# A Nanobody on Ribosomal Protein bS6: Reading an Interface One Substitution at a Time

Target, small ribosomal subunit protein bS6 from the Patescibacteria group: MAKEKWTYRLIFELDPSFKTEDCESVFDGIKFFGKGFGITFDKPESMGTKELAYEINGFNRAGFWVMRFLLDKKKSFDAFNVFLNREKKIIRYLILKI

Starting binder, a nanobody of 116 residues: QVQLVESGGGLVRTGGSLRLSCAASGSDAIILLAKWYRQAPGLQREWIATINVYGKPKYASSVEGRFTGSRENEETVYLYLNNLEPEDTAVYYCEVSLLFGKGNYWGQGTQVTVSS

Structure prediction before any mutation:
């Protein structure tokens, strides 16, 4: 059975007032935790600051970020979803399969 | 509740060395980012080093080559102060961001005094 990896896009939203080092610490946390589940991330890309359609946790705007990642198709990322849901610095996230 | 404790300060002669410790207490505490600052009397607080979750340090030019930051484990980071000079006399503070934490945590400070 040939091993195969799936490519995903993690889109996530941060406090728009975060400075570079604050954003980098969140990226590092995502990579650190994800590595434990066999997830390999590409470097984060900014999508800019955007208005939200509705207020979330006191935010009307957010900094939008994308990190592509690879995961072995045999592995679940349910624990990674739990991590993302628990991380209070992340306003909201979405994972899309490419 | 998470508490952050700095330790390792003291009195040392010029040229001496100290190891500062910054430890987060509390269940499941994981330091995501640690920053070291110092403040001498009457001066503004100065950033001196940053240590990320992987233990990779960055330094201010004023201390690079003399100070070394490292990560002991998930809850503790060190700052090694070498070749100390009287100008290094200050209260040293760490500020940490914790995994799953919303805000940052500060310690109480640890005094470093370098005598001639």
């Amino acid at each position: 059975m040939a091993k195969e990896k799936w490519t995903y896009r993690l889109i996530f939203e941060l406090d728009p007032s975060f400075k570079t080092e604050d954003c980098e610490s969140v990226f590092d946390g995502i990579k650190f935790f994800g590595k434990g589940f066999g997830i390999t991330f590409d470097k984060p890309e900014s999508m800019g600051t955007k208005e939200l359609a509705y207020e979330i946790n006191g935010f009307n705007r957010a900094g939008f970020w994308v990190m592509r990642f690879l995961l072995d198709k045999k592995k679940s990322f349910d624990a990674f979803n739990v991590f993302l849901n628990r991380e209070k610095k992340i306003i909201r996230y979405l994972i899309l399969k490419i | 509740q998470v508490q952050l404790v700095e330790s390792g300060g003291g009195l040392v002669r010029t040229g001496g060395s100290l190891r500062l410790s910054c430890a987060a207490s509390g269940s499941d505490a994981i330091i995501l980012l640690a920053k070291w600052y110092r403040q001498a009397p009457g001066l503004q607080r100065e950033w001196i080093a940053t240590i990320n979750v992987y233990g990779k340090p960055k330094y201010a030019s004023s201390v690079e080559g003399r100070f070394t930051g490292s990560r002991e484990n998930e809850e503790t980071v060190y700052l090694y102060l070498n070749n100390l000079e009287p100008e290094d006399t200050a209260v040293y503070y760490c500020e940490v961001s914790l995994l799953f934490g919303k805000g940052n945590y500060w310690g109480q400070g640890t005094q470093v005094t370098v005598s001639s």

The target is a protein of the small ribosomal subunit, and the sequence shown may be one domain of it. The nanobody's residues are numbered sequentially along the chain, not by an antibody scheme.

The site is built mostly from two helical stretches of the target. One supplies Glu21, Ser25, Asp28 and Phe32; the other supplies Phe83 and Arg86, and runs into a loop of Glu87, Lys88 and Lys89. It therefore mixes greasy rings with charges of both signs.

In the starting design, the binder's CDR1 places Leu32 and Leu33 on target Ser25, and Lys35 forms a salt bridge with target Glu21. In CDR2, Val53 and Tyr54 cover target Asp28 and Phe32. In CDR3, Leu99 and Phe100 meet target Phe83, while backbone hydrogen bonds from Leu98, Phe100 and Gly101 reach the target's loop.

Structures and outcomes alike are computed: each verdict comes from modelling, not from a laboratory assay. Each mutant is compared with the working design, meaning the best one so far.

## 1. Phe100→Leu

Entry for Phe100→Leu: relative to the working design, predicted binding deteriorates. The starting design remains the working design.

Phe100 sits in the binder's CDR3, where its ring packs against target Phe83, Arg86 and Glu87 and its backbone hydrogen-bonds to Glu87. The model does not settle on a placement for Leu100, so its new contacts cannot be read. A likely reason for the loss is that leucine is smaller and has no aromatic ring to lay against this mixed patch.

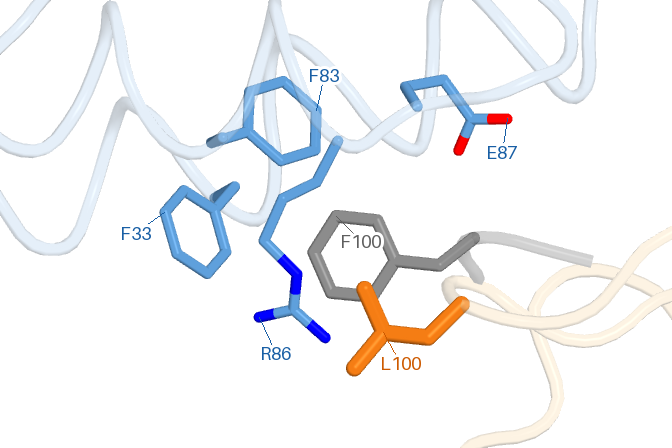
Phe100→Leu laid onto the earlier design's pose, with the old side chain gray, the new one orange, and target residues Phe33, Phe83, Arg86 and Glu87 blue. In every panel, a dashed line is a polar contact in that particular model; only those that persist from model to model count as bonds in the text.

## 2. Lys35→Asp

With Lys35→Asp, the model renders the binder far less sticky toward the target. The substitution is not carried forward.

Lys35, in CDR1, packs on target Glu21 and forms a salt bridge with it. The mutant's position here is too uncertain to list contacts, but the charge argument is simple. Aspartate is negative, as is Glu21, so an attraction is probably replaced by a repulsion.

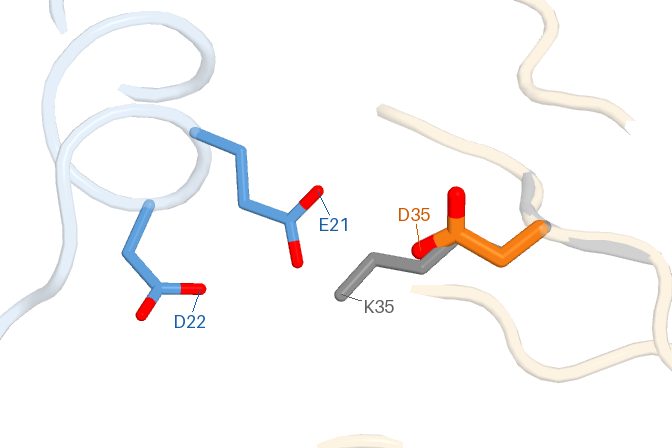
Lys35→Asp laid onto the earlier design's pose, beside target residues Glu21 and Asp22.

## 3. Leu33→Gln/Phe100→Trp

Annotation for the binder: Leu33→Gln/Phe100→Trp is predicted to make it bind the target much worse. The working design is still the starting one.

Leu33 is a CDR1 residue resting on target Ser25; Phe100 is the CDR3 ring on target Phe83, Arg86 and Glu87. Neither replacement gets a dependable placement. Glutamine trades a greasy side chain for a polar one, and tryptophan is bulkier than phenylalanine, so either change could plausibly disturb the fit. Made together, they cannot be blamed separately.

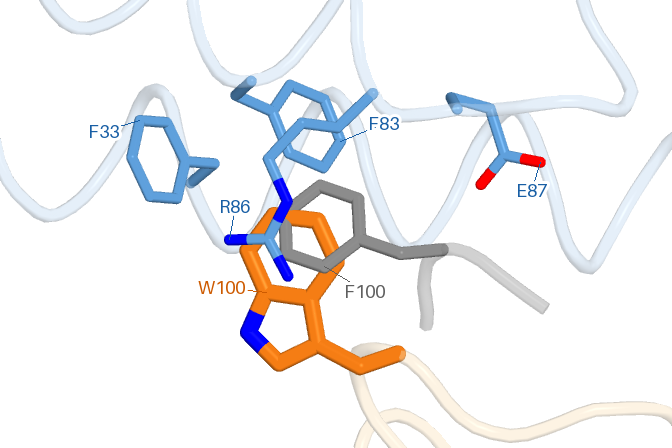
Phe100→Trp, with target residues Phe33, Phe83, Arg86 and Glu87.

## 4. Phe100→Tyr/Gly101→Phe

If Phe100→Tyr/Gly101→Phe is introduced into the binder, binding to the target is expected to improve by a large margin. This mutant becomes the working design.

Tyr100 keeps everything Phe100 had: packing on target Phe83, Arg86 and Glu87, and the backbone hydrogen bond to Glu87. Phe101 likewise keeps the backbone hydrogen bond that Gly101 made to target Lys89. Elsewhere, binder Thr50 gains a hydrogen bond to target Glu21, and Leu99 now also packs on target Phe33.

Tyrosine retains the aromatic ring while adding a polar hydroxyl, which may suit a patch that is part greasy and part charged. The pair shares the credit, and the listed contacts do not fully account for so large a gain.

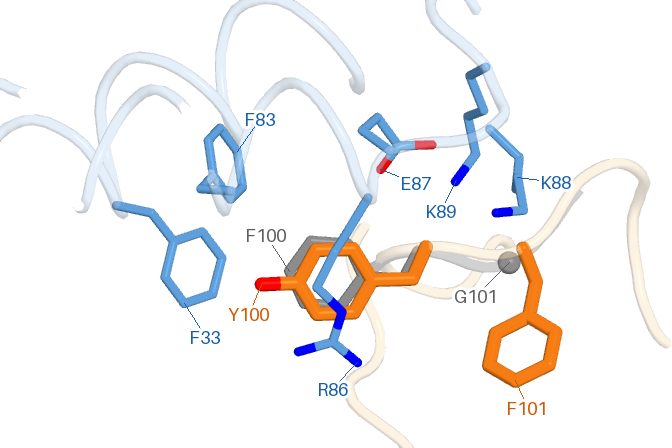
Phe100→Tyr/Gly101→Phe, with target residues Phe33, Phe83, Arg86, Glu87, Lys88 and Lys89.

## 5. Lys35→Arg/Tyr100→Trp

The binder is changed by Lys35→Arg/Tyr100→Trp. What follows for predicted binding is severe impairment, and the working design keeps Lys35 and Tyr100.

Arg35 preserves the positive charge and the salt bridge with target Glu21, but no longer packs on that residue. Trp100 retains the packing on target Phe83, Arg86 and Glu87 as well as the backbone bond to Glu87. Binder Thr50 loses its hydrogen bond to Glu21.

These losses look modest beside the size of the predicted drop. The greater bulk of both new side chains may strain the fit, though the contacts do not show this directly.

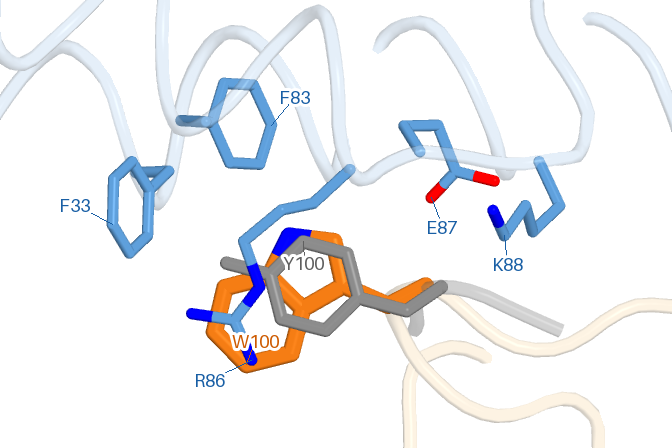
Tyr100→Trp, with target residues Phe33, Phe83, Arg86, Glu87 and Lys88.

## 6. Val53→Arg/Phe101→Ser

Entry type: variant. Change: Val53→Arg/Phe101→Ser. Verdict: strongly destabilizing for binding, as predicted. Neither substitution is kept.

Val53, in CDR2, packs on target Asp28 and Phe32. Phe101, in CDR3, contributes a backbone hydrogen bond to target Lys89. The model is unsure where either new side chain goes. Arginine could in principle be drawn to Asp28, but it is large and charged where a small greasy residue met Phe32, and serine removes a whole ring at 101. The two effects remain entangled.

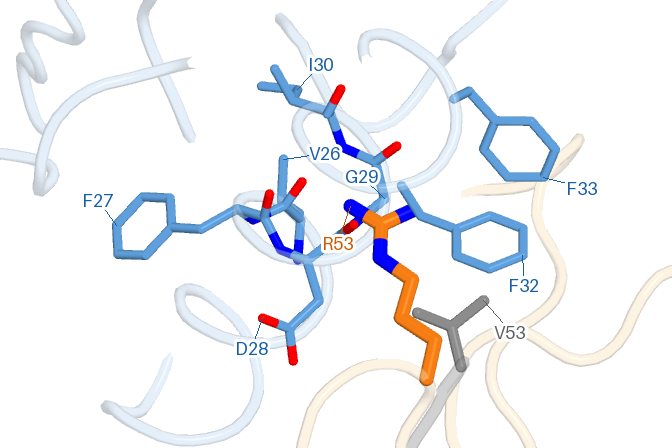
Val53→Arg laid onto the earlier design's pose, near target residues Val26, Phe27, Asp28, Gly29, Ile30, Phe32 and Phe33.

## 7. Leu32→Pro/Phe101→Leu

Entry for Leu32→Pro/Phe101→Leu: relative to the working design, predicted binding deteriorates sharply. The working design is unchanged.

In that design Leu32, in CDR1, makes only slight contact with target Ser25, Gly29 and Lys89, and Phe101 offers target Lys89 its backbone rather than its ring. The mutant's loops are not placed reliably. Little direct contact is at stake at either position, so the contacts alone do not explain such a heavy penalty.

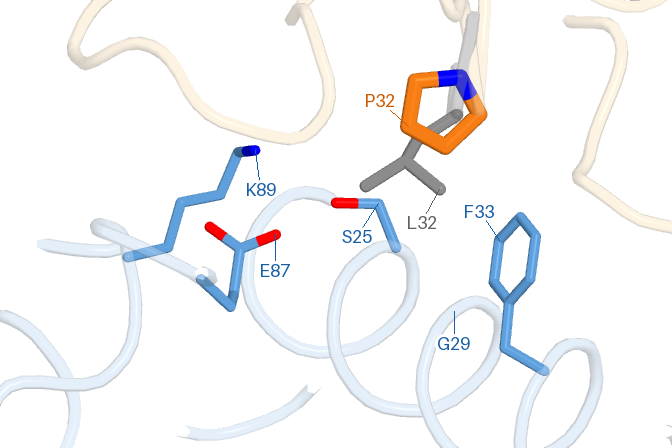
Leu32→Pro laid onto the earlier design's pose, near target residues Ser25, Gly29, Phe33, Glu87 and Lys89.

## 8. Leu98→Glu/Leu99→Gln

With Leu98→Glu/Leu99→Gln, the binder is modelled as far less sticky toward the target. Both leucines stay in the working design.

These are neighbours in CDR3. Leu98 makes a backbone hydrogen bond to target Lys89, and Leu99 packs on target Phe33 and Phe83. No trustworthy contacts emerge for the replacements. The clearest likely cost is at 99, where polar glutamine is a poor partner for two phenylalanines, but glutamate at 98 may contribute too.

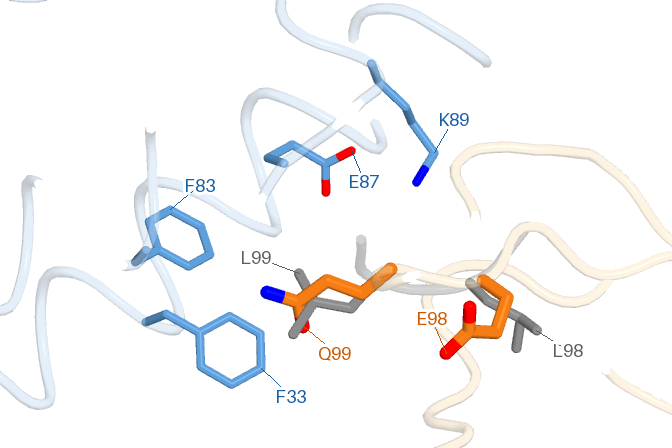
Leu98→Glu/Leu99→Gln laid onto the earlier design's pose, near target residues Phe33, Phe83, Glu87 and Lys89.

## 9. Leu32→Glu/Phe101→Leu

Annotation for the binder: Leu32→Glu/Phe101→Leu is predicted to make it bind the target much worse. The working design does not move.

Leu32 again starts from light contact with target Ser25, Gly29 and Lys89, and Phe101 from its backbone bond to Lys89. The new residues have no clear placement. Glutamate brings a negative charge close to positive Lys89, yet no benefit appears. Phe101→Leu also accompanied the Leu32→Pro mutant, so the shared loss of the ring at 101 is a suspect, though not an isolated one.

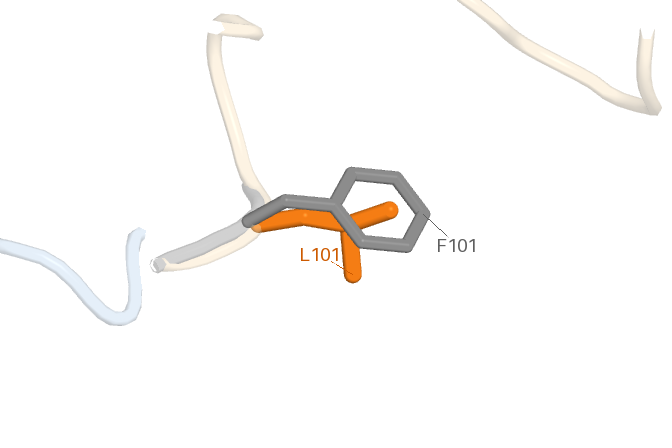
Phe101→Leu laid onto the earlier design's pose, where no target residue is close enough to be drawn.

## 10. Phe101→Glu

If Phe101→Glu is introduced into the binder, binding to the target is expected to weaken greatly. Phe101 is retained.

This substitution stands alone, so the effect belongs to position 101. The only listed contact of Phe101 is its backbone hydrogen bond to target Lys89; its ring touches nothing on the target. Glu101 has no well-defined pose. Swapping a greasy ring for a charge may upset the binder's own loop, but that is a guess the contacts cannot confirm.

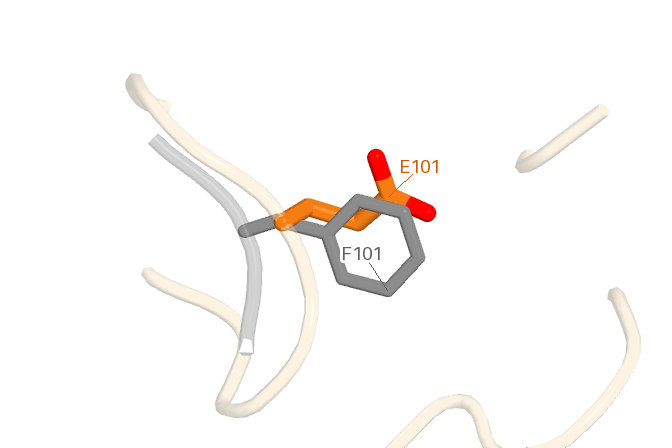
Phe101→Glu laid onto the earlier design's pose, where no target residue is close enough to be drawn.

## 11. Asn52→Lys

The binder is changed by Asn52→Lys. What follows for predicted binding is impairment, plain rather than drastic, and Asn52 stays.

Asn52, in CDR2, only grazes target Asp28. Lys52 finds a new salt bridge with target Glu24, and small packing gains appear: binder Ile30 on target Phe32, Leu32 on Gly29, Tyr54 on Lys31. Against these, Lys35 no longer packs on target Glu21, Thr50 loses its hydrogen bond to Glu21, and Tyr54 loses its hydrogen bond to the backbone of Phe32. The new charge pair probably does not repay what is given up around it.

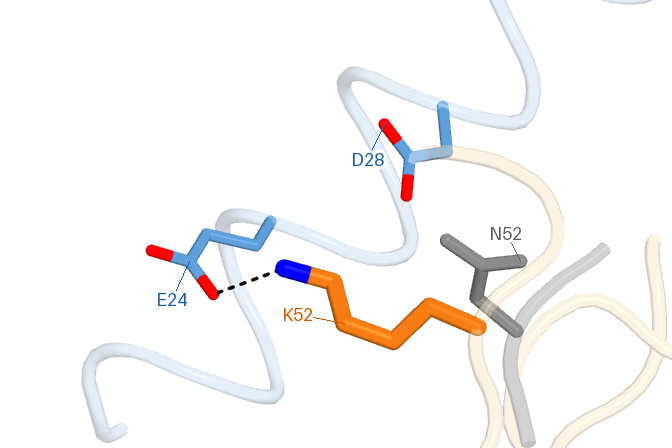
Asn52→Lys, with target residues Glu24 and Asp28.

## 12. Tyr54→Phe/Leu99→Met

Entry type: variant. Change: Tyr54→Phe/Leu99→Met. Verdict: stabilizing for binding, by prediction. This mutant becomes the working design.

Tyr54, in CDR2, packs on target Asp28 and Phe32 and hydrogen-bonds to the backbone of Phe32. Phe54 has no hydroxyl, so that bond goes, but its ring now packs on target Lys31 as well. In CDR3, residue 99 exchanges target Phe33 for Gly29 and keeps Phe83. Binder Asp28 gains packing and a salt bridge with target Arg86.

There are losses too: Lys35 packing on target Glu21, the Thr50 bond to Glu21, and Tyr100 packing on Glu87. The new pairing of opposite charges may help outweigh them, but the two substitutions cannot be ranked against each other.

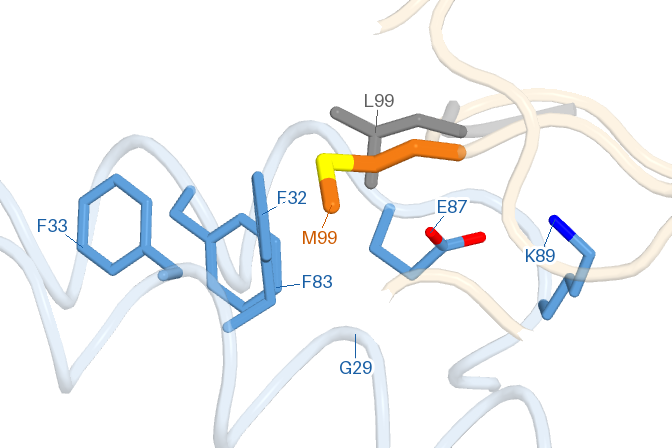
Leu99→Met, with target residues Gly29, Phe32, Phe33, Phe83, Glu87 and Lys89.

## 13. Ser97→Ile

Entry for Ser97→Ile: relative to the working design, predicted binding improves. The substitution is carried forward.

Ser97, at the start of the CDR3 contact region, only skims target Ser25 and Lys89. Ile97 packs properly on Ser25, presumably because its larger, greasy side chain fills space that serine leaves open. Nearby, Lys35 regains its packing on target Glu21 and the framework residue Glu74 packs on target Phe32. Binder Asp28 no longer packs on target Arg86, though their salt bridge remains, and Leu33 comes off Ser25.

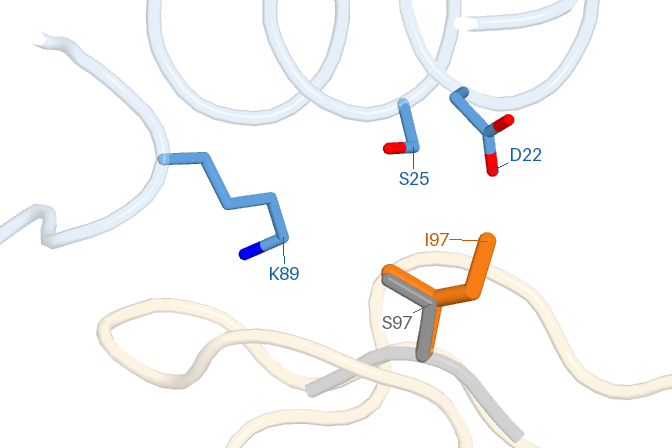
Ser97→Ile, with target residues Asp22, Ser25 and Lys89.

## 14. Leu32→Tyr

With Leu32→Tyr, the binder is predicted to be less sticky toward the target. Leu32 remains in the working design.

Leu32 now packs on target Ser25. Tyr32 does that and more, adding packing on target Gly29 and a hydrogen bond to target Glu87, while Met99 trades Gly29 for Phe33. By contacts alone this mutant looks at least as good, so they do not explain the decline. A longer contact list is not the same as a better predicted interface.

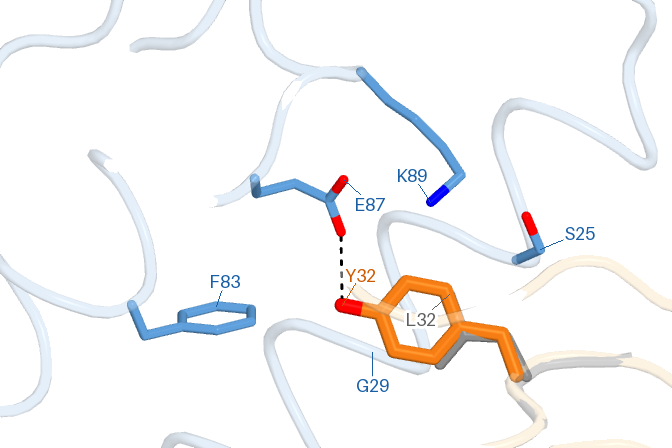
Leu32→Tyr, with target residues Ser25, Gly29, Phe83, Glu87 and Lys89.

## 15. Asp28→Asn/Phe54→Ala

Annotation for the binder: Asp28→Asn/Phe54→Ala is predicted to make it bind the target much worse. Both original residues stay.

Binder Asp28, in CDR1, holds a salt bridge with target Arg86; neutral Asn28 merely brushes that arginine. Phe54 packs on target Asp28, Lys31 and Phe32, while Ala54 holds no lasting contact. Losing a charge pair and a broad ring at once plausibly accounts for the damage, without showing which costs more.

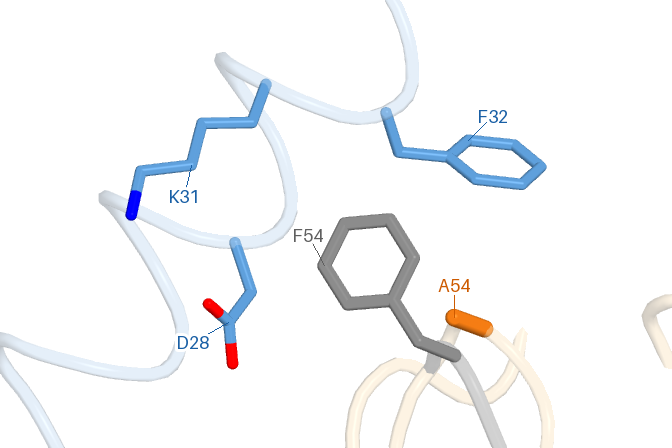
Phe54→Ala, with target residues Asp28, Lys31 and Phe32.

## 16. Tyr100→Phe/Phe101→Ile

If Tyr100→Phe/Phe101→Ile is introduced into the binder, binding to the target is expected to weaken. The working design stands.

Phe100 keeps its packing on target Phe83 and Arg86 and its backbone bond to Glu87, and gains a backbone-to-backbone hydrogen bond with Lys88. Ile101 keeps the backbone bond to Lys89. What disappears is Glu74 packing on target Phe32 and Met99 packing on target Gly29. Phenylalanine lacks tyrosine's hydroxyl and isoleucine lacks a ring; either absence may matter, and the pair does not say which.

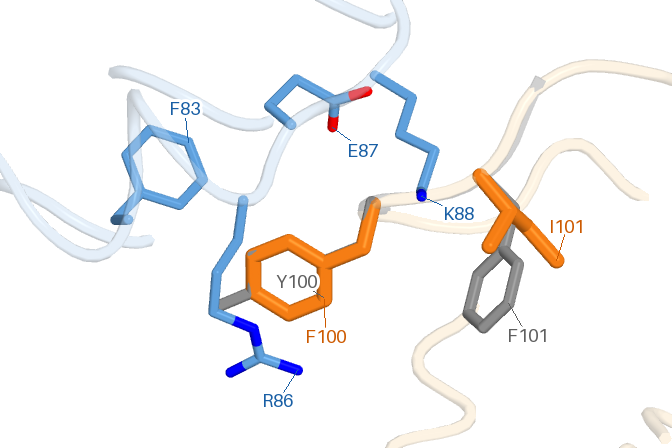
Tyr100→Phe/Phe101→Ile, with target residues Phe83, Arg86, Glu87 and Lys88.

## The final design

The best design overall is the one reached with Ser97→Ile. It carries Tyr54→Phe, Ser97→Ile, Leu99→Met, Phe100→Tyr and Gly101→Phe, and is predicted to bind far better than the starting nanobody.

Final binder: QVQLVESGGGLVRTGGSLRLSCAASGSDAIILLAKWYRQAPGLQREWIATINVFGKPKYASSVEGRFTGSRENEETVYLYLNNLEPEDTAVYYCEVILMYFKGNYWGQGTQVTVSS

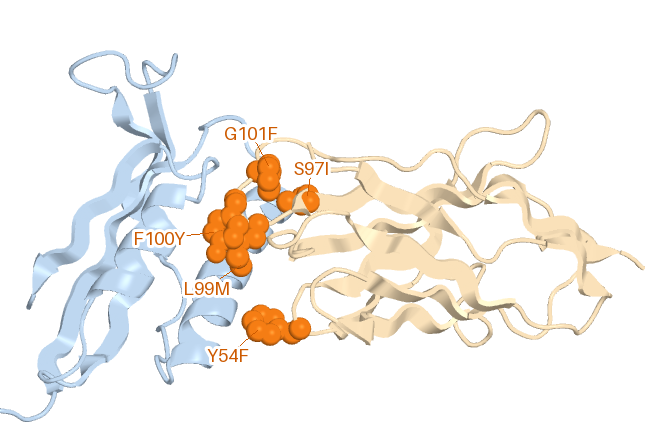
The whole final complex, with the target pale blue, the binder pale orange, and the side chains that differ from the start shown as orange spheres.

## What this target wants from a binder

The predictions favor a CDR3 that combines greasy and aromatic side chains with backbone hydrogen bonds to the target's 87–89 loop. At 100, tyrosine over target Phe83 and Arg86 is the favored choice. Leucine alone lowers the prediction from the starting phenylalanine, and tryptophan appears only in mutants that fall sharply. At 101, phenylalanine is favored although its ring does not touch the target: glutamate alone is heavily penalized, and serine, leucine and isoleucine all occur in declining pairs. Isoleucine at 97 helps on its own. Methionine at 99 arrives in a favorable pair, whereas glutamine there belongs to a poor one.

In CDR2, the predictions favor a ring at 54 across target Asp28, Lys31 and Phe32, and a small greasy valine at 53, though the evidence against alanine and arginine there comes from pairs. Adding a lysine at 52 is not favored, even with a new salt bridge.

In CDR1, position 35 wants a positive charge facing target Glu21. Aspartate is strongly disfavored, and arginine is unproven because it was tried only beside tryptophan. Leucine is preferred at 32 over tyrosine, and an acidic residue at 28 can pair with target Arg86.

Above all, avoid reversing charges that already pair, placing polar groups against the target's phenylalanines, and judging a substitution by its number of contacts alone.